# Notebook: a nanobody on a helix-turn-helix protein

The target is a helix-turn-helix protein from the Rhizobium/Agrobacterium group, a fold best known for binding DNA. The chemical problem is a mixed surface: positive, negative and greasy side chains sit close together, so a binder must place each charge beside its opposite and still cover the hydrophobic ground between them.

Target sequence: MGHVHRSTLEINMDQIKFEDAPTGAETRTGVSVRIARIAKGYSLEDLAIATGLTEAEILAVEDGLTVDAHHVQRIEHALS

Starting nanobody sequence: EVQLVESGGGLVQAGGSLRLSCAASGSTSSIDRRRWYRQAPGKQRELVASISSGEIPVYVDSVKGRFTISRDNAENTLYLQMNSLKPEDTAVYYCWDLSGLNLDEDYWGQGTQVTVSS

Folding the sequences together gives this model.
């Protein structure tokens, strides 16, 4: 799966560094959610409306602060 | 290209306060997320606080109620107000910024030392 050339947020996940970073660092799920949200053109507020979550709850998922599978599932469903 | 410079670190007694600043300069056309990280000796770098472009903050549990992240978009400056400091807050504090159209350009400052003594 190669790098896709577009003017938007389509990037190859293999090119994103998931460093041995501290707790709350970039995670694959958090980065994937953020990229998908921005590619869809959603603000945090837009995604909050679509999921029934707060903006802070969405931000916590994107920043790797939460592992709540129900929050992640709602977000991923809304962005699919 | 974004350049980040932290300031405001220093030596402070337990229970005291410090305010850290991070000035951003250079090409800042897209700044989605700004964060503070810290790294204590012998430990991994850890997230402290993050703030969205809409100024929504999130914090790790160990600093909630004591630290406040904020941003001044007109001055391209990120702040961390640290109150009720504890010796375990001793670390080098780093500013982090995510920019670029593909959100694959992250930038780190050089860090500022915070030392909390009892």
């Amino acid at each position: 799966m190669g790098h896709v050339h577009r003017s938007t947020l389509e990037i190859n996940m293999d090119q994103i560094k998931f460093e041995d970073a501290p707790t709350g660092a970039e995670t694959r799920t958090g980065v994937s959610v953020r990229i998908a949200r921005i590619a869809k053109g959603y603000s945090l507020e837009d995604l909050a409306i679509a999921t029934g979550l707060t903006e802070a709850e969405i931000l916590a998922v994107e920043d790797g602060l939460t592992v709540d599978a129900h929050h992640v599932q709602r977000i991923e469903h809304a962005l699919s | 290209e974004v350049q980040l410079v932290e300031s405001g670190g220093g030596l402070v007694q337990a229970g005291g306060s410090l305010r850290l600043s991070c000035a951003a300069s250079g090409s800042t056309s897209s700044i989605d997320r700004r964060r503070w990280y810290r790294q204590a000796p012998g430990k991994q770098r850890e997230l402290v606080a993050s703030i969205s472009s809409g100024e929504i903050p999130v914090y790790v549990d160990s600093v909630k109620g004591r630290f406040t992240i904020s941003r001044d978009n007109a001055e391209n400056t990120l702040y961390l107000q640290m109150n009720s400091l504890k010796p375990e807050d001793t670390a080098v504090y780093y500013c982090w910024d995510l920019s670029g159209l593909n959100l694959d350009e992250d930038y780190w400052g050089q860090g500022t030392q915070v030392t909390v003594s009892s």

Residues are numbered sequentially along each chain shown, not by an antibody scheme. Every structure here is a model, and every verdict on binding is a score computed from such models, not a laboratory measurement.

On the target, helix residues R34 and R37 supply positive charge, E62 and D63 supply negative charge, and A56, L59 and I38 offer hydrophobic surface. Loop residues E26 and L65 lie at the edges. In the starting model, binder R33 and R35 (CDR1) pair with target acids but also sit near target arginines. Binder I56 and V58 (CDR2) cover the greasy patch, S50 (CDR2) hydrogen-bonds to D63, and L98 and L103 (CDR3) rest on R34 and I38.

## 1. Y59R and L101I

This variant changes Y to R at position 59 in CDR2 and L to I at position 101 in CDR3. It is computed to be very unfavorable, and the starting design remains the best design so far. Before the change, binder Y59 only grazes target L65, and L101 has no lasting contact. Afterwards the model finds no placement it can trust. Arginine swaps an aromatic ring for a charge near a greasy leucine, which may hurt, but the two substitutions came together and their effects can't be separated.

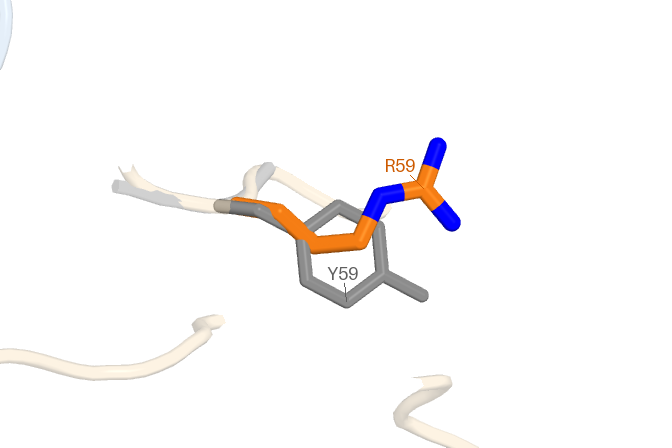
Close-up of Y59R laid onto the earlier design's pose, with the old side chain gray and the new one orange; no target residue is close enough to be drawn. In every panel, a dashed line is a polar contact in that particular model; the discussion ignores those that don't recur across predictions.

## 2. I56A

The substitution is I to A at position 56, in CDR2. The modelled interaction gets much weaker, so the starting design is kept. Binder I56 lies against target E55, A56 and L59, and with alanine there the model no longer settles on a reliable pose. The likely reason is lost hydrophobic bulk: alanine is too small to cover the same surface.

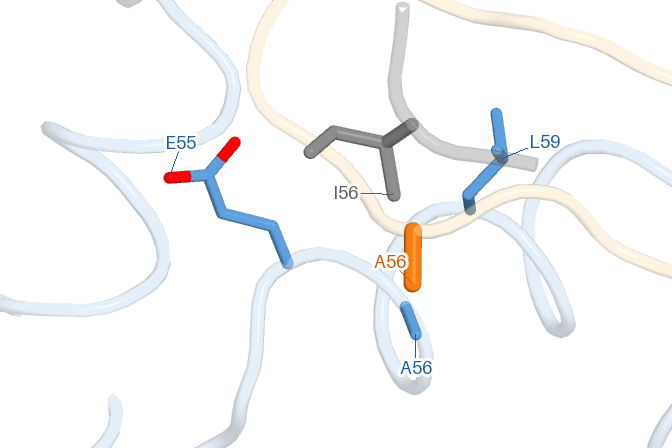
Close-up of I56A laid onto the earlier design's pose, with target residues E55, A56 and L59.

## 3. L103I

Here L becomes I at position 103, in CDR3. By the score the variant is level with the starting design, which stays in place. Leucine and isoleucine both rest on target I38. They are equally large and equally greasy, which probably explains why the prediction hardly moves.

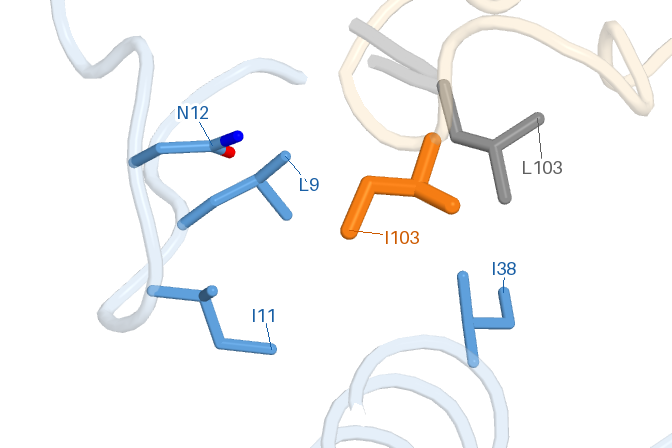
Close-up of L103I, with target residues L9, I11, N12 and I38.

## 4. S52N

S is replaced by N at position 52, in CDR2. The variant is far inferior by the score, and the starting design carries on. Binder S52 makes only light contact with target L44 and L59, yet the model loses its confident placement once asparagine is there. Asparagine is larger and still polar, so it may crowd a spot beside two leucines, though such slight contacts don't really account for so large a drop.

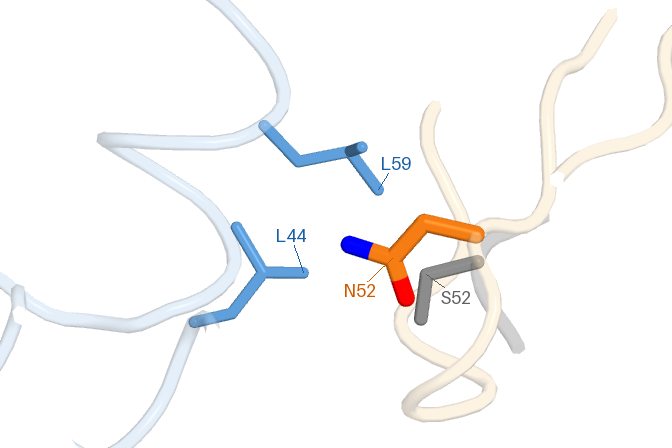
Close-up of S52N laid onto the earlier design's pose, with target residues L44 and L59.

## 5. S52G

The same CDR2 position now goes from S to G. This too is computed to be strongly unfavorable, leaving the starting design as the reference. The light touch on target L44 and L59 disappears along with any dependable pose. Crowding can't be the reason this time, since glycine is smaller than serine. Glycine does make a loop more flexible, which may matter, but the contacts themselves leave the result unexplained.

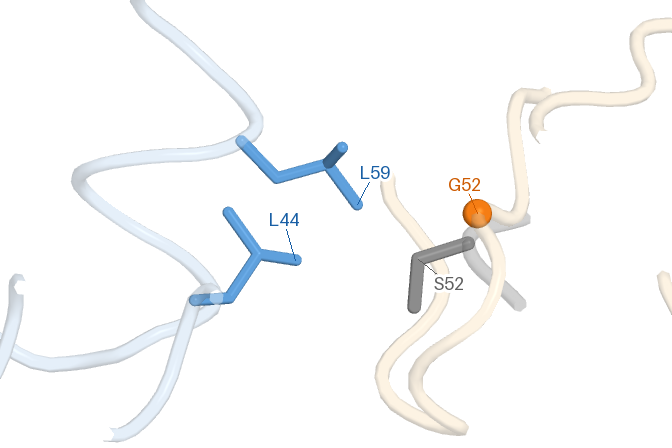
Close-up of S52G laid onto the earlier design's pose, with target residues L44 and L59.

## 6. I56P

Position 56 in CDR2 changes from I to P. The modelled interaction gets weaker, though the loss is less severe than with alanine at this position, and the starting design is retained. Isoleucine's contacts with target E55, A56 and L59 are not recovered in any pose the model trusts. Proline keeps some greasy surface but is rigid and differently shaped, so a poorer fit is a reasonable inference.

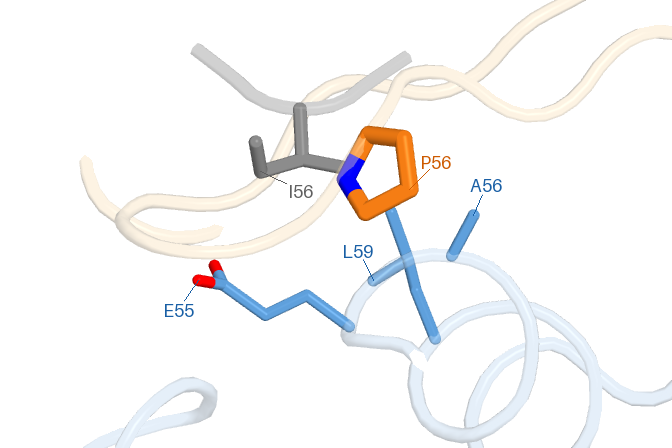
Close-up of I56P laid onto the earlier design's pose, with target residues E55, A56 and L59.

## 7. V58I

At position 58 in CDR2, V becomes I. The variant is much inferior by the score, and the starting design holds its place. Binder V58 sits against target A56, L59 and L65. Isoleucine is just as hydrophobic and only one carbon larger, yet the model gives no firm pose. This suggests there is little spare room around the valine.

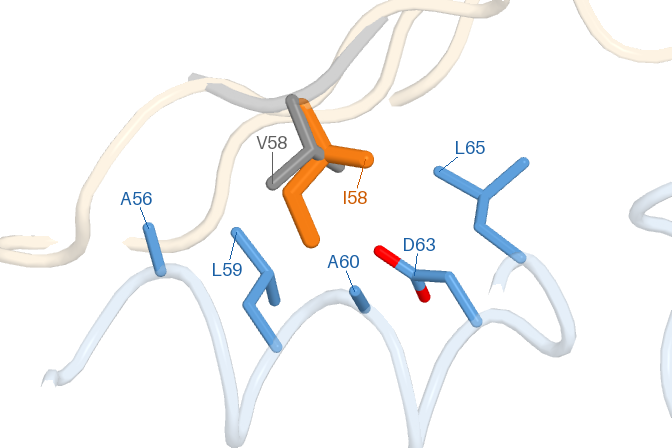
Close-up of V58I laid onto the earlier design's pose, with target residues A56, L59, A60, D63 and L65.

## 8. I56W and N102D

Two substitutions come together: I to W at position 56 in CDR2, and N to D at position 102 in CDR3. The pair is computed to be very unfavorable, so nothing is carried forward. Binder I56 covers target E55, A56 and L59, while N102 merely brushes T8 and L9. Neither contact survives in a credible pose. Tryptophan may be too bulky for the space isoleucine fills, but the added negative charge at 102 could also contribute.

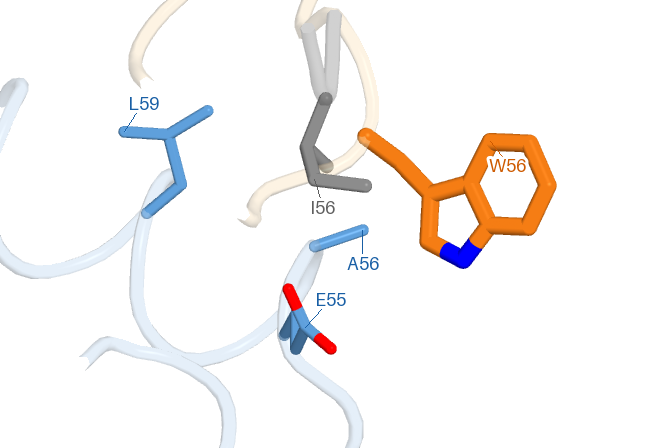
Close-up of I56W laid onto the earlier design's pose, with target residues E55, A56 and L59.

## 9. R35P and S52G

This variant joins R to P at position 35 in CDR1 with S to G at position 52 in CDR2. Its modelled interaction is far weaker, and the starting design is still the one to build on. Binder R35 forms salt bridges with target E26 and D63, though it also lies near R34, a like charge. Proline can't make those salt bridges. Even so, S52G alone already scored far worse, so the share due to proline is unknown.

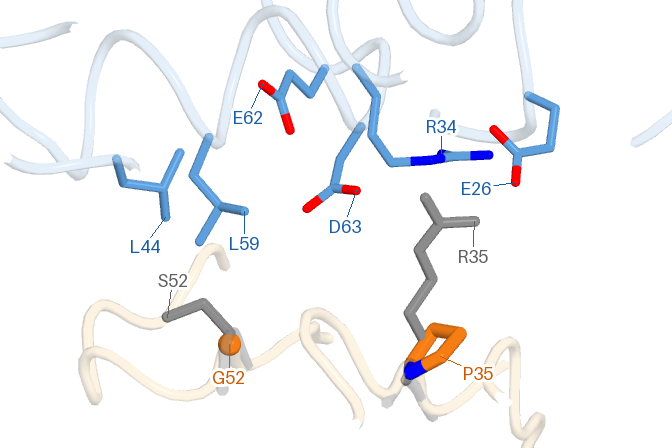
Close-up of R35P and S52G laid onto the earlier design's pose, with target residues E26, R34, L44, L59, E62 and D63.

## 10. D32E and L103Y

The substitutions are D to E at position 32 in CDR1 and L to Y at position 103 in CDR3. Together they are computed to be favorable, and this variant becomes the best design so far. Binder D32 had only grazed target R37. E32 forms a salt bridge with R37 and touches I38, at the cost of lying near the like-charged E62. Y103 still rests on I38, as leucine did, while the whole pose shifts. Glutamate's longer side chain plausibly helps it reach the arginine, but neither substitution was tested alone.

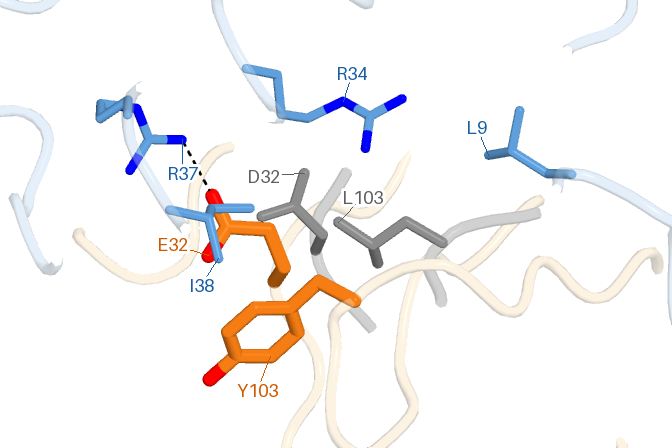
Close-up of L103Y and D32E, with target residues L9, R34, R37 and I38.

## 11. D104Y

D changes to Y at position 104, in CDR3. The score barely distinguishes this variant from the best design so far, which keeps D104. The aspartate lies against target I11. The tyrosine instead meets E10, Q15 and I16 and hydrogen-bonds to Q15, while the pose shifts and binder R35 gains packing on D63. More contacts bring no predicted gain; perhaps they only offset what the shift costs elsewhere.

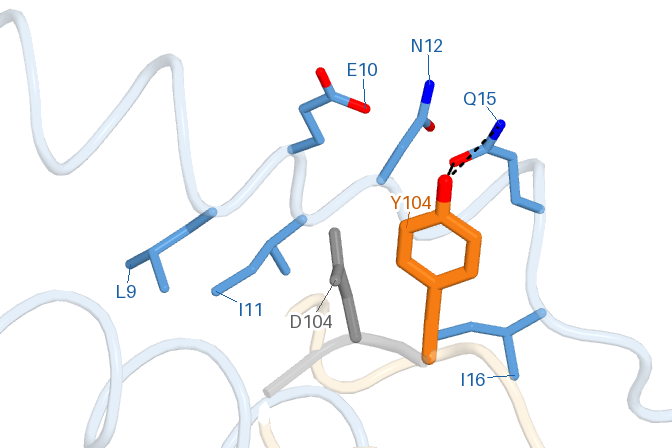
Close-up of D104Y, with target residues L9, E10, I11, N12, Q15 and I16.

## 12. R33F and S52I

R becomes F at position 33 in CDR1, and S becomes I at position 52 in CDR2. The pair is inferior by the score, so the E32 and Y103 design stays. Binder R33 had formed salt bridges with target E62 and D63 and covered L59, despite the nearby R34 and R37. F33 touches T27 and V31 instead, in a different pose. I52 gains greasy contact with M13 and L65 beyond the L59 contact serine had, and also meets D63. The lost salt bridges are a likely cost, though the blame can't be assigned to one substitution.

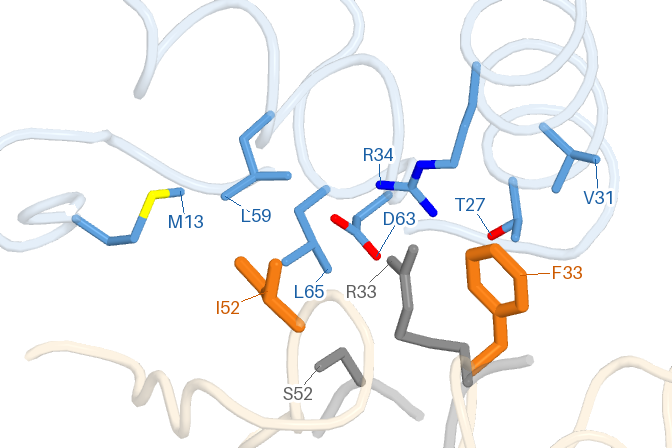
Close-up of R33F and S52I, the old binder laid onto the new pose, with target residues M13, T27, V31, R34, L59, D63 and L65.

## 13. S50D

At position 50 in CDR2, S is exchanged for D. This is computed to be strongly unfavorable, and the best design so far is unchanged. Binder S50 hydrogen-bonds to target D63. Aspartate puts a negative charge beside another one, and the model loses its confident pose. Repulsion between the two acids is the simplest inference.

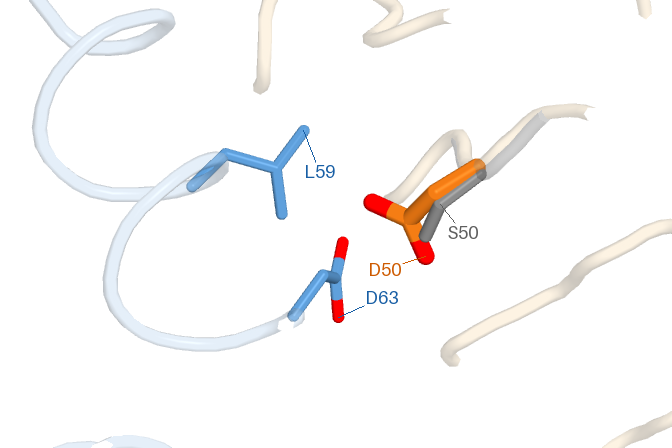
Close-up of S50D laid onto the earlier design's pose, with target residues L59 and D63.

## 14. V58W and N102E

Here V goes to W at position 58 in CDR2, and N to E at position 102 in CDR3. The modelled interaction becomes much weaker, so V58 and N102 remain. In the current best model, V58 rests on target A56, L59, A60 and L65, and N102 has no lasting contact. The variant yields no reliable pose. Tryptophan is far larger than valine, which fits the idea of a tight site, but the new charge at 102 leaves some doubt.

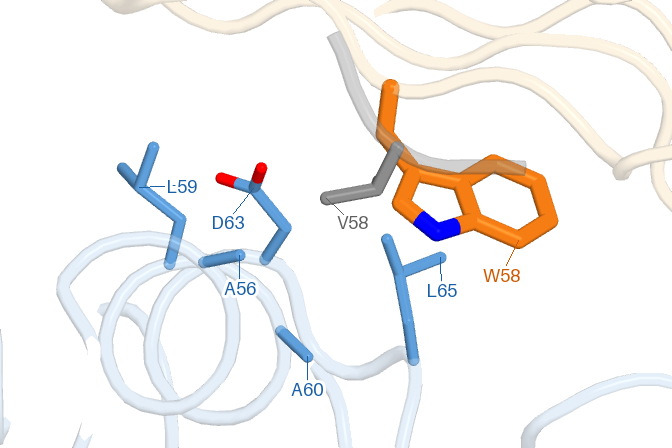
Close-up of V58W, with target residues A56, L59, A60, D63 and L65.

## 15. R33V and Y107E

The variant combines R to V at position 33 in CDR1 with Y to E at position 107 in CDR3. It is far inferior by the score and is not carried forward. Binder R33 pairs with target E62 and D63, and valine has no charge with which to do so. Y107 only skims V4, H5 and R6. With both changes the model finds no placement to rely on. The missing salt bridges are a plausible cause, but Y107E may share it.

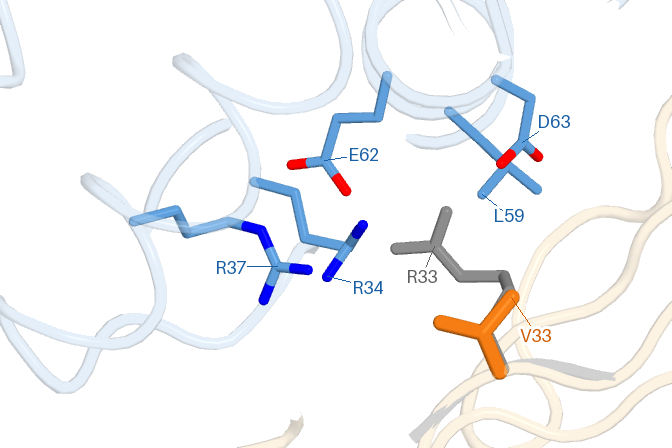
Close-up of R33V laid onto the earlier design's pose, with target residues R34, R37, L59, E62 and D63.

## 16. R35K

R is replaced by K at position 35, in CDR1. This variant is computed to be unfavorable, and R35 stays. Lysine keeps the positive charge, the salt bridges to target E26 and D63, and the uneasy closeness to R34. The pose shifts, but the contacts at this position don't explain the lower score. They show only that keeping the charge is not enough here.

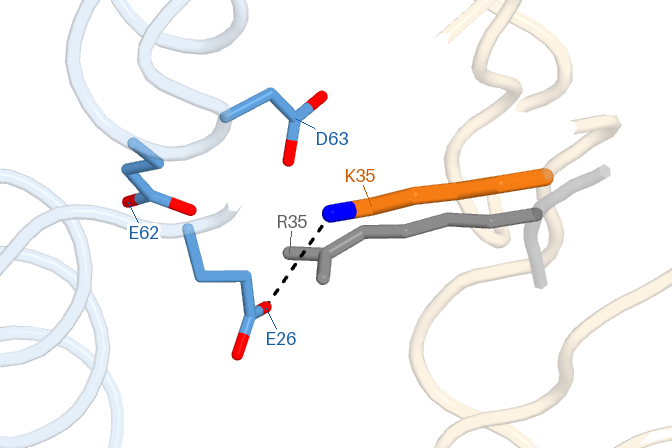
Close-up of R35K, with target residues E26, E62 and D63.

## 17. Y107R

Y changes to R at position 107, in CDR3. The modelled interaction gets stronger, and this variant, carrying E32, Y103 and R107, is the new best design so far. R107 itself has no steady contact with the target, whereas Y107 had skimmed V4, H5 and R6. The differences lie elsewhere in a shifted pose: binder E32 now also forms a salt bridge with target R34, R33 packs against D63, and the backbone of G100 hydrogen-bonds to R34. R35 is no longer crowded by R34, though L98 loses its contact there and Y103 leaves I38. The gain appears to be indirect, and how arginine brings it about is unclear.

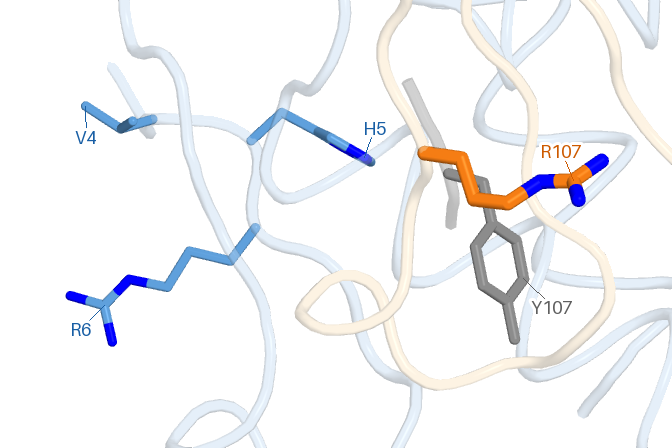
Close-up of Y107R, with target residues V4, H5 and R6.

## 18. Y103F

At position 103 in CDR3, Y becomes F. The variant is inferior by the score, so tyrosine is kept. In the current best model, binder Y103 touches target E26 and V31 and hydrogen-bonds to R34. Phenylalanine holds on to V31 and adds I35, but loses E26 and the hydrogen bond. The two side chains differ only by a hydroxyl group, so its loss is the likely reason.

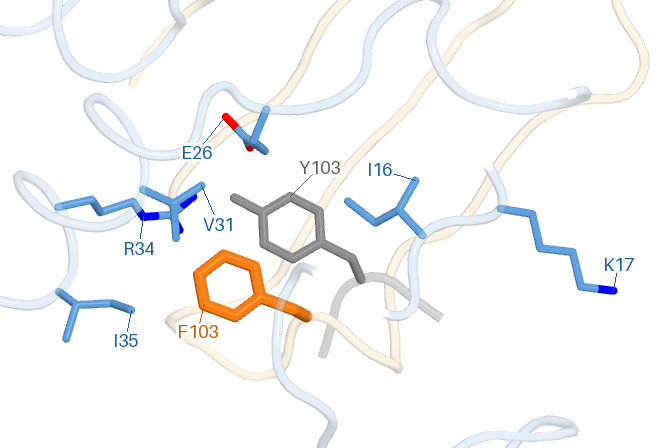
Close-up of Y103F, with target residues I16, K17, E26, V31, R34 and I35.

## 19. I56L

I is exchanged for L at position 56, in CDR2. This is computed to be very unfavorable, and I56 remains. Isoleucine's contacts with target E55, A56 and L59 give way to no trustworthy pose. Leucine has the same size and greasiness, so bulk alone can't explain the result. The different branching of the side chain probably matters.

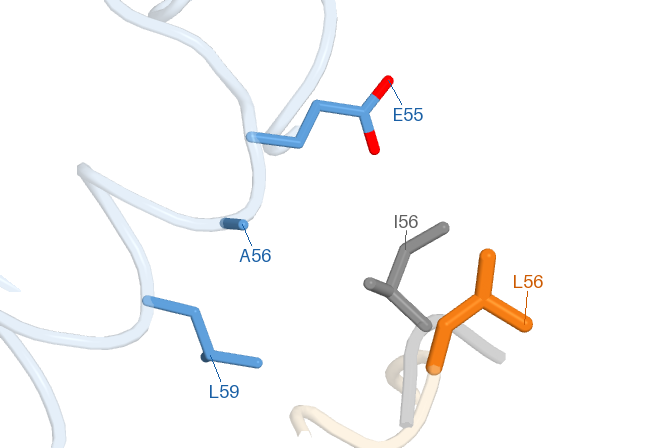
Close-up of I56L, with target residues E55, A56 and L59.

## The design that emerges

The overall best is the variant from section 17, which differs from the start by D32E, L103Y and Y107R. Its predicted advantage over the starting design is large, while confidence in its modelled interface is only moderate.

Final nanobody sequence: EVQLVESGGGLVQAGGSLRLSCAASGSTSSIERRRWYRQAPGKQRELVASISSGEIPVYVDSVKGRFTISRDNAENTLYLQMNSLKPEDTAVYYCWDLSGLNYDEDRWGQGTQVTVSS

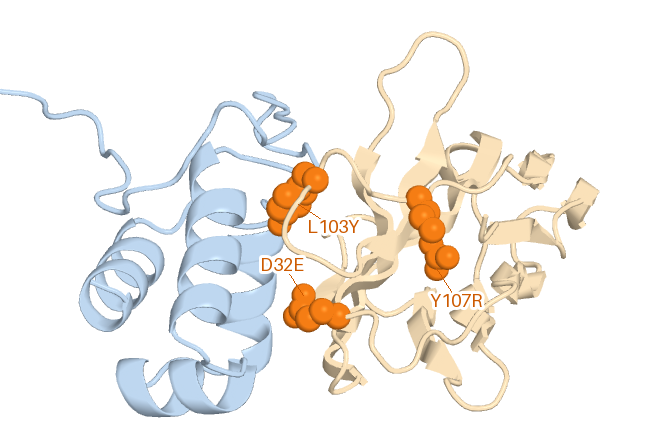
The whole final complex, with the target pale blue, the binder pale orange and the side chains that differ from the start shown as orange spheres.

## What this target wants from a binder

The predictions favor a CDR1 that sorts its charges. Acidic E32 faces target R34 and R37, while basic R33 and R35 face E26, E62 and D63. Glutamate at 32 arrived together with L103Y, so its own value is likely rather than shown. At 35, lysine scores worse than arginine despite matching contacts. Both variants that removed the charge at 33 also lose ground, though each carried a second change.

In CDR2 the predictions favor a compact, closely fitted surface. Position 56 wants isoleucine against target E55, A56 and L59: alanine, proline and leucine all score worse, as does tryptophan in a paired variant. Position 58 wants valine; isoleucine is already too much, and tryptophan fares badly in company with N102E. Position 50 suits a small, neutral serine beside D63, and an acid there should be avoided. Serine is also the safest choice at 52, although its few contacts don't say why.

In CDR3, position 103 tolerates either leucine or isoleucine in the starting design. In the final one it favors tyrosine, which offers both a ring and a hydroxyl group near R34. Arginine at 107 is favored without touching the target steadily, a reminder that a substitution can act through the pose as a whole. D104Y teaches the companion lesson: added contacts do not guarantee a better predicted interaction.